Side-chain swaps in a nanobody against a DUF4625 protein

The target is a DUF4625 domain-containing protein from an Ignavibacteria bacterium. The site lies along several of its beta strands and their adjoining loops, and the binder is a 112-residue nanobody.

Target sequence: MRMILISFFLPLLFLSCSREKQVDFRIYDLDIYSIPIDEESTQQEVYASAKVEGFKTISENGNYKFHILLEADLITPDNKVVQSIARLDTTGVQSEKFGKYLNLEVSFILDEKYPLGKYQILLRGKDLMNNKVSEKRQEFTLD

Starting nanobody: EVQLVESGGGLVQAGGSLRLSCVASGIPFYSSKMAWYRQPPGNERDWVATIRSLRTAYADSVKGRFTVSRDNAKNTLYLQMNSLEPEDTATYYCWDNAFDIWGQGTLVTVSS

Here is the predicted structure of the unmutated complex.
Amino acid sequence: MRMILISFFLPLLFLSCSREKQVDFRIYDLDIYSIPIDEESTQQEVYASAKVEGFKTISENGNYKFHILLEADLITPDNKVVQSIARLDTTGVQSEKFGKYLNLEVSFILDEKYPLGKYQILLRGKDLMNNKVSEKRQEFTLD
Amino acid sequence: EVQLVESGGGLVQAGGSLRLSCVASGIPFYSSKMAWYRQPPGNERDWVATIRSLRTAYADSVKGRFTVSRDNAKNTLYLQMNSLEPEDTATYYCWDNAFDIWGQGTLVTVSS
């Protein structure tokens, strides 16, 4: 006569796995600025600079590889969209692991047909190693 | 780790020319922004030139004498330095924006 106490320990450890420092693929710190091509030009160079993190790296022949596509869409003051006005397709391969983030930049020229006013950039990122996507929108003024 | 390796430095007479190279390994091949800096002996590191996707830019002290360029197929950044002056004596560093990394530098000595 003795009851066997089967201790049912519910594994609370699964909740700690969801708290691991996993970094999702994301674009952040999007900064947009424009520069006249020269002092006499009415054309503007527009730069969209951002940080990208959480990209997948794969092992290939003793090296690490990543592959990221960035595309920028321009939203005009009258809400027209110029899709993929700028594109960056970038890859890297090295024998050591990559750092946690990349500083990436896309750029394009706005000529005189683009009126002054408030614009937006939609920066779209795709991690081509796992097809995860991220977007970041930022307003800027062409003046 | 991405590495930048400069080469092409050396001793040259005033009025002479040198071409510096910076070879990058493991690069984000289409980094849109790279630069050259220099550190004169006993001084702070100074900006020299920047190359971006749409433009180049230069410090006033080197405009018209120096040209930055790159060959993306070779993952190489160049600095062509003409009409060298003793004041151009420095260790020259290449910098990559994508990883915010620096090379080890290459020494340029311009003698009068």

All structures and the effects of all swaps are inferred from computer predictions, with nothing measured. Residues are numbered sequentially along each chain, without an antibody numbering scheme.

At the start, the binder's CDR1 loop rests Tyr30 against target Leu88 and Asp89. In CDR2, Arg52 and Arg55 form salt bridges with target Glu105 and Glu45, respectively. CDR3 hydrogen-bonds through its backbone to target Asn103 and sets Phe99 among hydrophobic side chains. Each round alters the best design so far, called the parent.

Round 1. Is a binder with tyrosine 30 to aspartate, leucine 54 to valine and arginine 55 to isoleucine expected to bind less or more avidly than the parent? Prediction: Far less avidly. The variant cannot be placed reliably on the target. Isoleucine cannot keep the salt bridge to target Glu45, valine shortens a side chain that lay against target Glu45, Ser107 and Phe108, and aspartate may be repelled by target Asp89. Any of these could contribute.

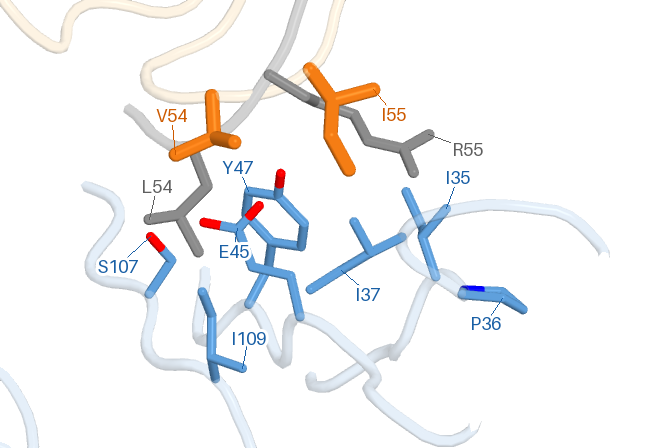
Arginine 55 to isoleucine and leucine 54 to valine, with old side chains gray, new ones orange, and target residues including Glu45, Tyr47 and Ser107 blue. Dashes in these pictures mark polar contacts in a single prediction; the discussion ignores those that don't recur across predictions.

Round 2. Does swapping phenylalanine 29 to leucine and asparagine 97 to phenylalanine raise, lower or preserve binding? Prediction: Raises it, and this variant becomes the parent. In CDR3, Phe97 keeps the backbone hydrogen bond to target Asn103 and adds contact with target Ser49, Asn103, Leu104 and Glu105. In CDR1, Leu29 gives up a faint contact with target Thr91. The binder shifts, pairing its Lys33 with target Glu105 and its Asp100 with target Tyr101, while losing contacts with target Gln94 and Ser107. A ring covering the strand surface plausibly helps, though neither swap is tested alone.

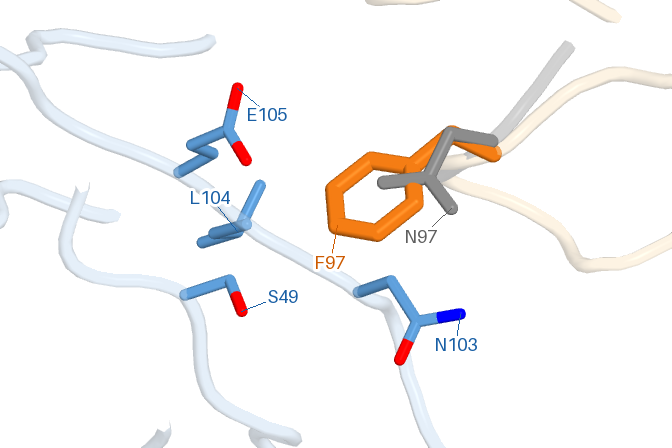
Asparagine 97 to phenylalanine, beside target Ser49, Asn103, Leu104 and Glu105.

Round 3. Do tyrosine 30 to histidine, arginine 55 to asparagine and alanine 98 to histidine make the association less stable? Prediction: Yes, much less stable. Binder Asn55 hydrogen-bonds to target Glu45 and Tyr47 but has no charge for a salt bridge. The pose shifts, and binder Lys33 loses its bridge to target Glu105. Binder His98 adds contact with target Leu104, while His30 finds no lasting partner. The lost charge pairs may outweigh the gains.

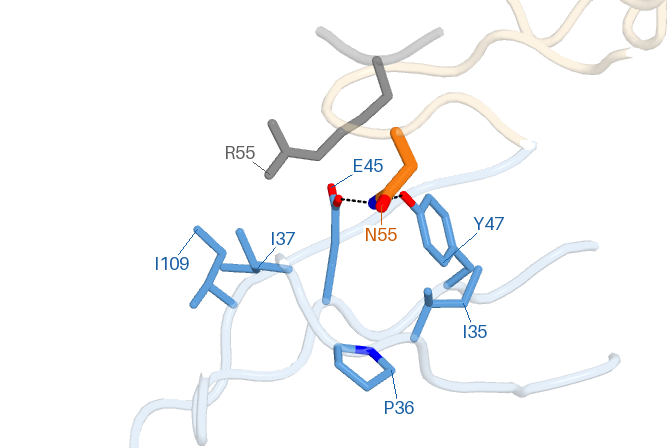
Arginine 55 to asparagine, near target Ile35, Glu45 and Tyr47.

Round 4. With proline 28 to glycine, arginine 55 to glutamine and phenylalanine 97 to tyrosine, does the nanobody bind less or more avidly? Prediction: Far less avidly. Binder Gln55 offers target Glu45 a neutral hydrogen bond in place of the salt bridge. Binder Tyr97 no longer lies against target Ser49 or Glu105, and binder Asp100 lets go of target Tyr101. Gly28 only grazes the target and may make CDR1 more flexible.

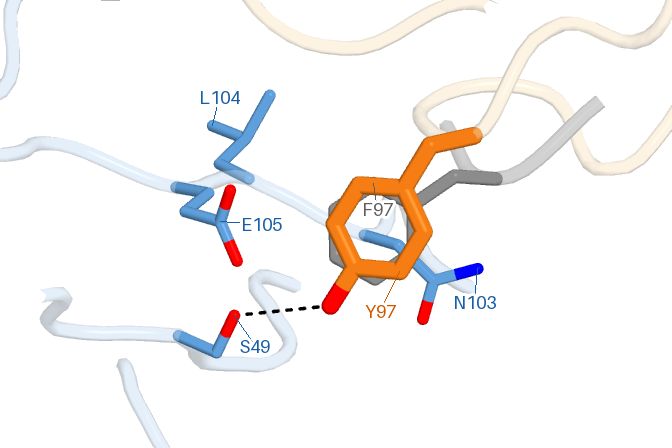
Phenylalanine 97 to tyrosine, beside target Ser49, Asn103, Leu104 and Glu105.

Round 5. Is binding raised, lowered or preserved by isoleucine 27 to leucine, tyrosine 30 to tryptophan and aspartate 100 to glycine? Prediction: Sharply lowered. No dependable model of the complex emerges. In the parent, Ile27 and Tyr30 merely brush the target, whereas Asp100 rests against target Tyr101 and hydrogen-bonds to it. Removing that side chain is a plausible cost, as is the bulk of tryptophan.

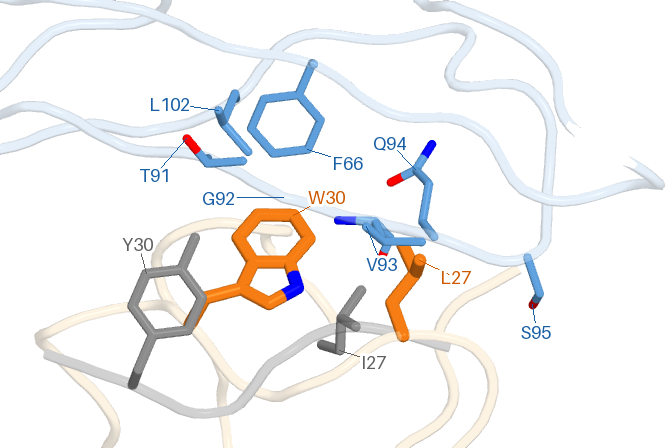
Tyrosine 30 to tryptophan and isoleucine 27 to leucine, overlaid on the parent's pose near target Thr91, Gly92 and Val93.

Round 6. Do proline 28 to serine, arginine 52 to glutamine and aspartate 100 to isoleucine destabilize the association? Prediction: Yes, greatly. The variant's position is uncertain, so only the old contacts offer clues. Binder Arg52 hydrogen-bonds to target Tyr33, leans on target Tyr47 and pairs with target Glu105, and glutamine is shorter and uncharged. Isoleucine lacks a polar side chain for target Tyr101, while binder Pro28 has little contact to lose.

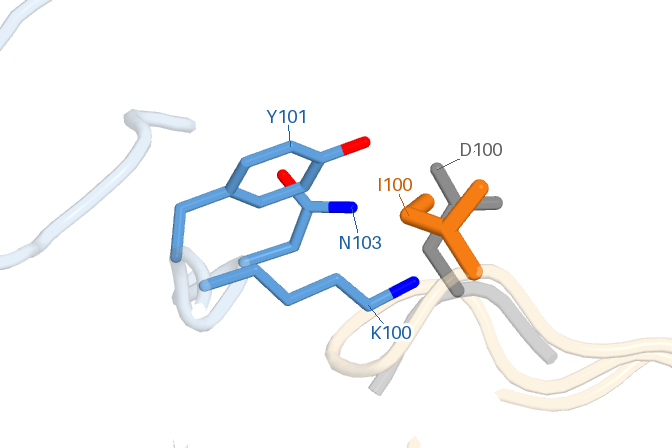
Aspartate 100 to isoleucine, overlaid on the parent's pose near target Lys100, Tyr101 and Asn103.

Round 7. Does a variant with isoleucine 27 to phenylalanine, tyrosine 30 to threonine and arginine 52 to histidine bind less or more avidly? Prediction: Much less avidly. Binder His52 still reaches target Tyr33, Tyr47 and Glu105, but forms no salt bridge, which suggests that charge matters here. The new CDR1 side chains only skim the target, and in the shifted pose binder Asp100 parts from target Tyr101.

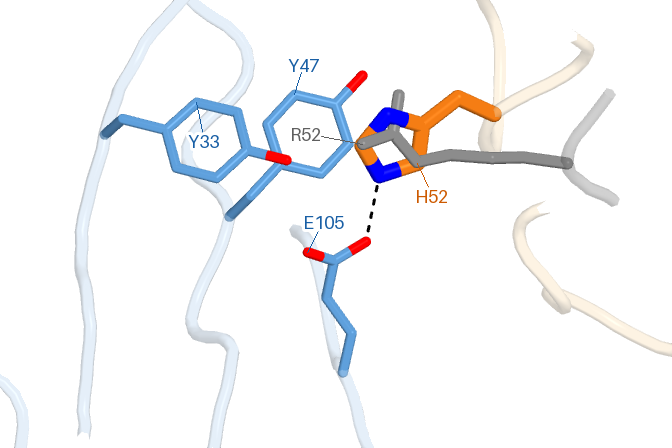
Arginine 52 to histidine, among target Tyr33, Tyr47 and Glu105.

Round 8. Do tyrosine 30 to phenylalanine, arginine 52 to lysine and phenylalanine 97 to tyrosine raise, lower or preserve binding? Prediction: They lower it substantially. The swaps are conservative, yet the variant has no trustworthy placement. Lysine keeps the charge but lacks arginine's flat, branched tip, which may be needed to engage target Tyr33, Tyr47 and Glu105 together. The added hydroxyl at binder position 97 could also fit poorly.

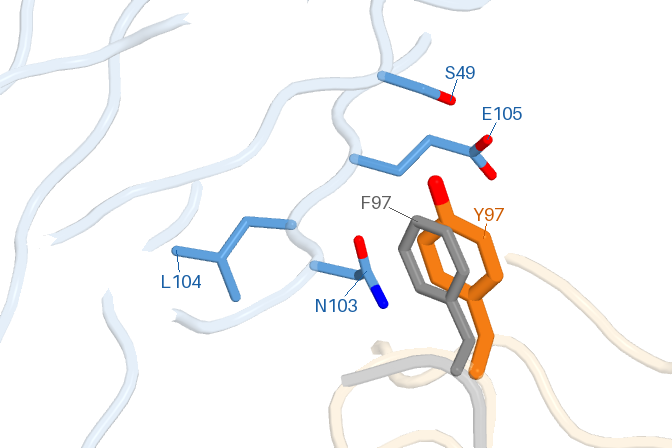
Phenylalanine 97 to tyrosine, with target Ser49, Asn103, Leu104 and Glu105.

Round 9. Is the association less stable after arginine 55 to tyrosine, phenylalanine 97 to tyrosine and phenylalanine 99 to tryptophan? Prediction: Yes, far less stable. Binder Tyr55 hardly reaches target Glu45, and the salt bridge is gone. Binder Tyr97 gains a hydrogen bond to target Ser49 but leaves Leu104 and Glu105, and binder Asp100 loses target Tyr101. Binder Trp99 keeps target Phe66, Phe98 and Leu102 and adds Gln94, so the contacts point more toward the other swaps.

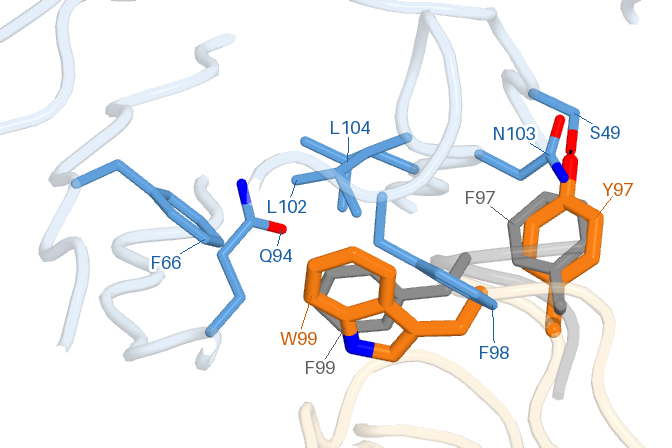
Phenylalanine 99 to tryptophan and phenylalanine 97 to tyrosine, near target Ser49, Phe66, Phe98, Leu102 and Asn103.

Round 10. Do tyrosine 30 to serine and phenylalanine 99 to glutamine make binding less or more avid? Prediction: Far less avid. The modelled complex is too uncertain to read. The parent's Phe99 sits against target Phe66, Phe98 and Leu102, an oily patch that probably suits a polar amide badly. Binder Tyr30 has only a glancing contact, though its loss may count too.

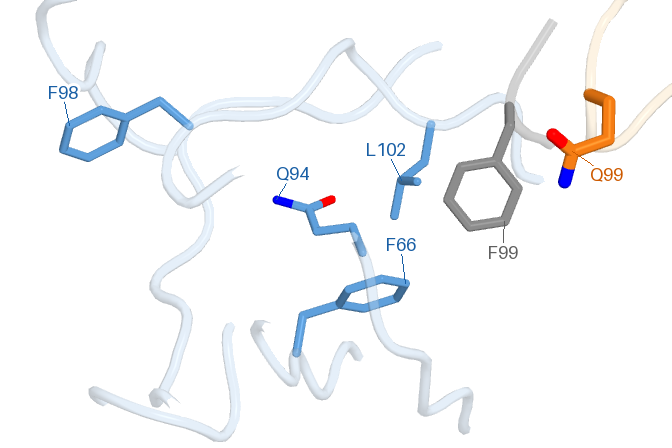
Phenylalanine 99 to glutamine, near target Phe66, Gln94, Phe98 and Leu102.

Round 11. Does swapping proline 28 to phenylalanine and phenylalanine 97 to isoleucine raise, lower or preserve binding? Prediction: Lowers it greatly. No reliable pose is found. Isoleucine is hydrophobic, but its branched shape may not cover target Asn103 through Glu105 as a flat ring does. Replacing proline could also reshape CDR1.

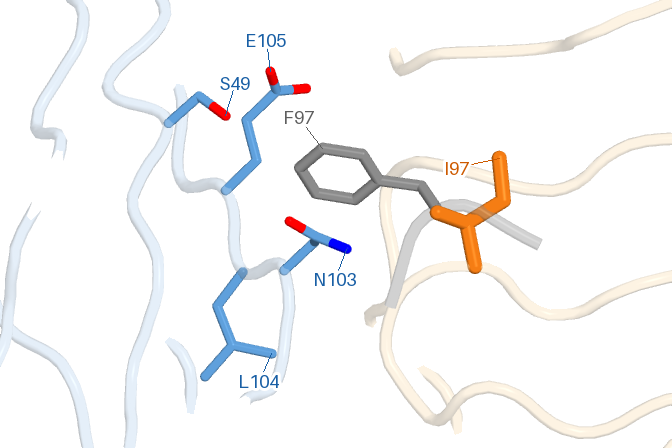
Phenylalanine 97 to isoleucine, beside target Ser49, Asn103, Leu104 and Glu105.

Round 12. Do glycine 26 to aspartate, phenylalanine 99 to histidine and aspartate 100 to serine make the association less stable? Prediction: Yes, much less stable. The new arrangement is unclear, but each swap alters a residue that contacts the target. Binder Gly26 shares a backbone hydrogen bond with target Ser95, which an added side chain might strain. Histidine brings polarity to the hydrophobic patch, and serine may fall short of target Tyr101.

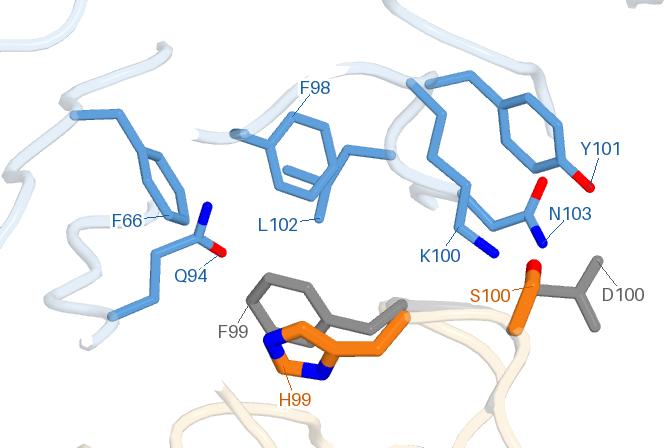
Phenylalanine 99 to histidine and aspartate 100 to serine, overlaid on the parent's pose near target Phe66, Phe98, Tyr101 and Leu102.

Round 13. With leucine 29 to isoleucine and phenylalanine 97 to asparagine, does the nanobody bind less or more avidly? Prediction: Less avidly. Binder Asn97 retains only the backbone hydrogen bond to target Asn103. The pose shifts, separating binder Lys33 and Asp100 from target Glu105 and Tyr101. Neither side chain at binder position 29 makes a lasting contact, which supports the inference that the ring at 97 helps.

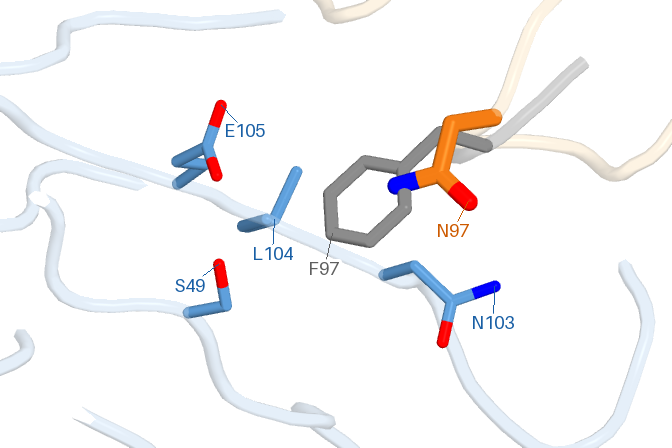
Phenylalanine 97 to asparagine, beside target Ser49, Asn103, Leu104 and Glu105.

Round 14. Is binding raised, lowered or preserved by phenylalanine 99 to tyrosine and isoleucine 101 to valine? Prediction: Roughly preserved, and the parent stays. Binder Tyr99 keeps target Leu102 and gains Gln94, while losing Phe66, Phe98 and a backbone hydrogen bond to target Lys100. Binder Val101, also in CDR3, sheds only a marginal contact. The exact contacts of Phe99 therefore seem dispensable.

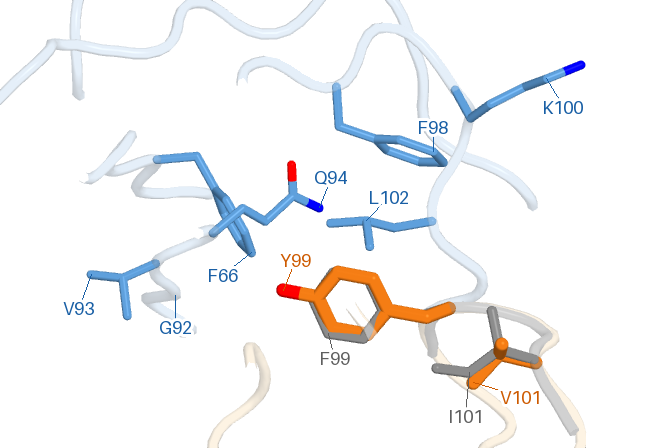
Phenylalanine 99 to tyrosine and isoleucine 101 to valine, near target Gln94, Phe98, Lys100 and Leu102.

Round 15. Do serine 53 to glutamine, alanine 98 to valine and phenylalanine 99 to leucine destabilize the association? Prediction: No, it becomes far more stable, and this variant becomes the parent. Binder Val98 keeps the backbone pairing with target Asn103 and now presses against target Leu102, while binder Leu99 rests on target Phe98 alone. Binder Val2, in the framework, gains contact with target Gln94, and position 53 in CDR2 has no consistent partner before or after. Two aliphatic side chains may share the patch better than alanine and a ring do, but no swap is isolated, and the contacts do not fully explain so large a gain.

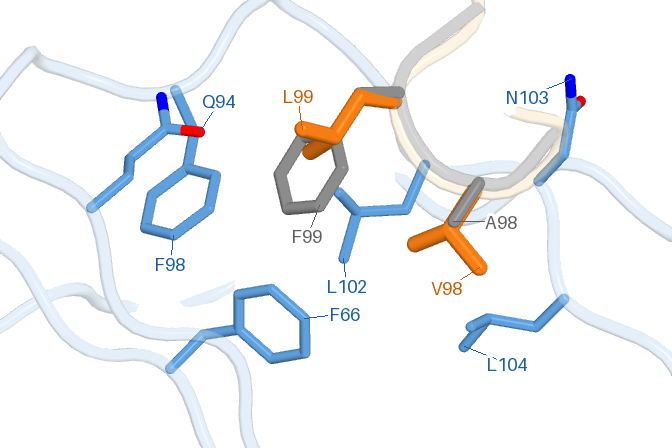
Phenylalanine 99 to leucine and alanine 98 to valine, near target Phe66, Phe98, Leu102 and Asn103.

Round 16. Does a variant with leucine 29 to isoleucine, tyrosine 30 to serine and leucine 99 to phenylalanine bind less or more avidly? Prediction: Less avidly. Binder Phe99 regains target Phe66 and Leu102, but the pose shifts and binder Asp100 leaves target Tyr101. Binder Ile29 lacks the contact that this parent's Leu29 makes with target Thr91, and position 30 stays disengaged. Touching more of the patch may not make up for losses elsewhere.

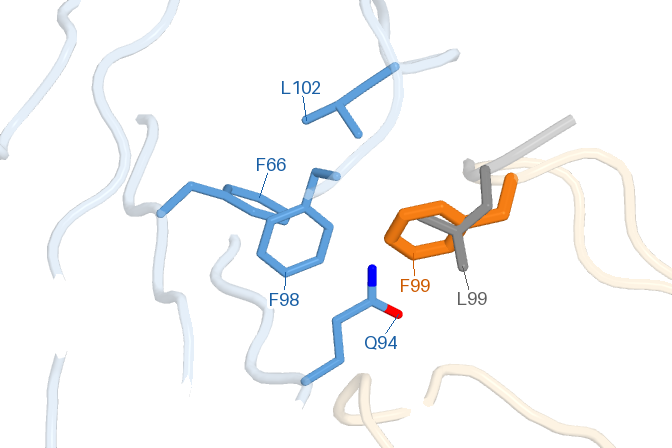
Leucine 99 to phenylalanine, near target Phe66, Gln94, Phe98 and Leu102.

The best design overall comes from round 15 and is predicted to bind far better than the start, with a confidently modelled interface. It carries Leu29 and Phe97 from round 2, plus Gln53, Val98 and Leu99.

Final nanobody: EVQLVESGGGLVQAGGSLRLSCVASGIPLYSSKMAWYRQPPGNERDWVATIRQLRTAYADSVKGRFTVSRDNAKNTLYLQMNSLEPEDTATYYCWDFVLDIWGQGTLVTVSS

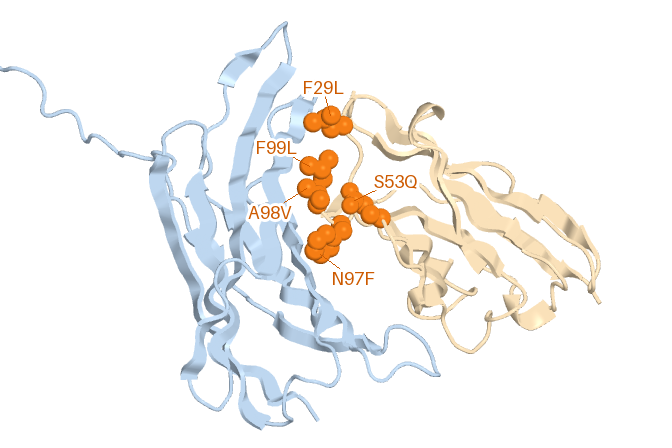
The whole final complex, with the target pale blue, the binder pale orange, and side chains that differ from the start as orange spheres.

The predictions favor a CDR3 that hydrogen-bonds through its backbone to target Asn103 and covers the surrounding surface. That means phenylalanine at binder position 97 over target Asn103 through Glu105, valine at 98 against target Leu102, and leucine at 99 against target Phe98, where tyrosine also seems a tolerable substitute for the original phenylalanine. They favor aspartate at binder position 100, whose contact with target Tyr101 shrinks or vanishes in every poorer variant with a readable pose.

They also favor positive charge facing the target's glutamates: binder Arg52 and Lys33 at target Glu105, and binder Arg55 at target Glu45. Binder Val2, Gly26 and Leu29 add supporting contacts. The choices to avoid are replacing either arginine, even with lysine at 52, putting tyrosine, isoleucine or asparagine at 97, putting glutamine or histidine at 99, and giving up Asp100. Since every round combines swaps, each of these preferences remains an inference.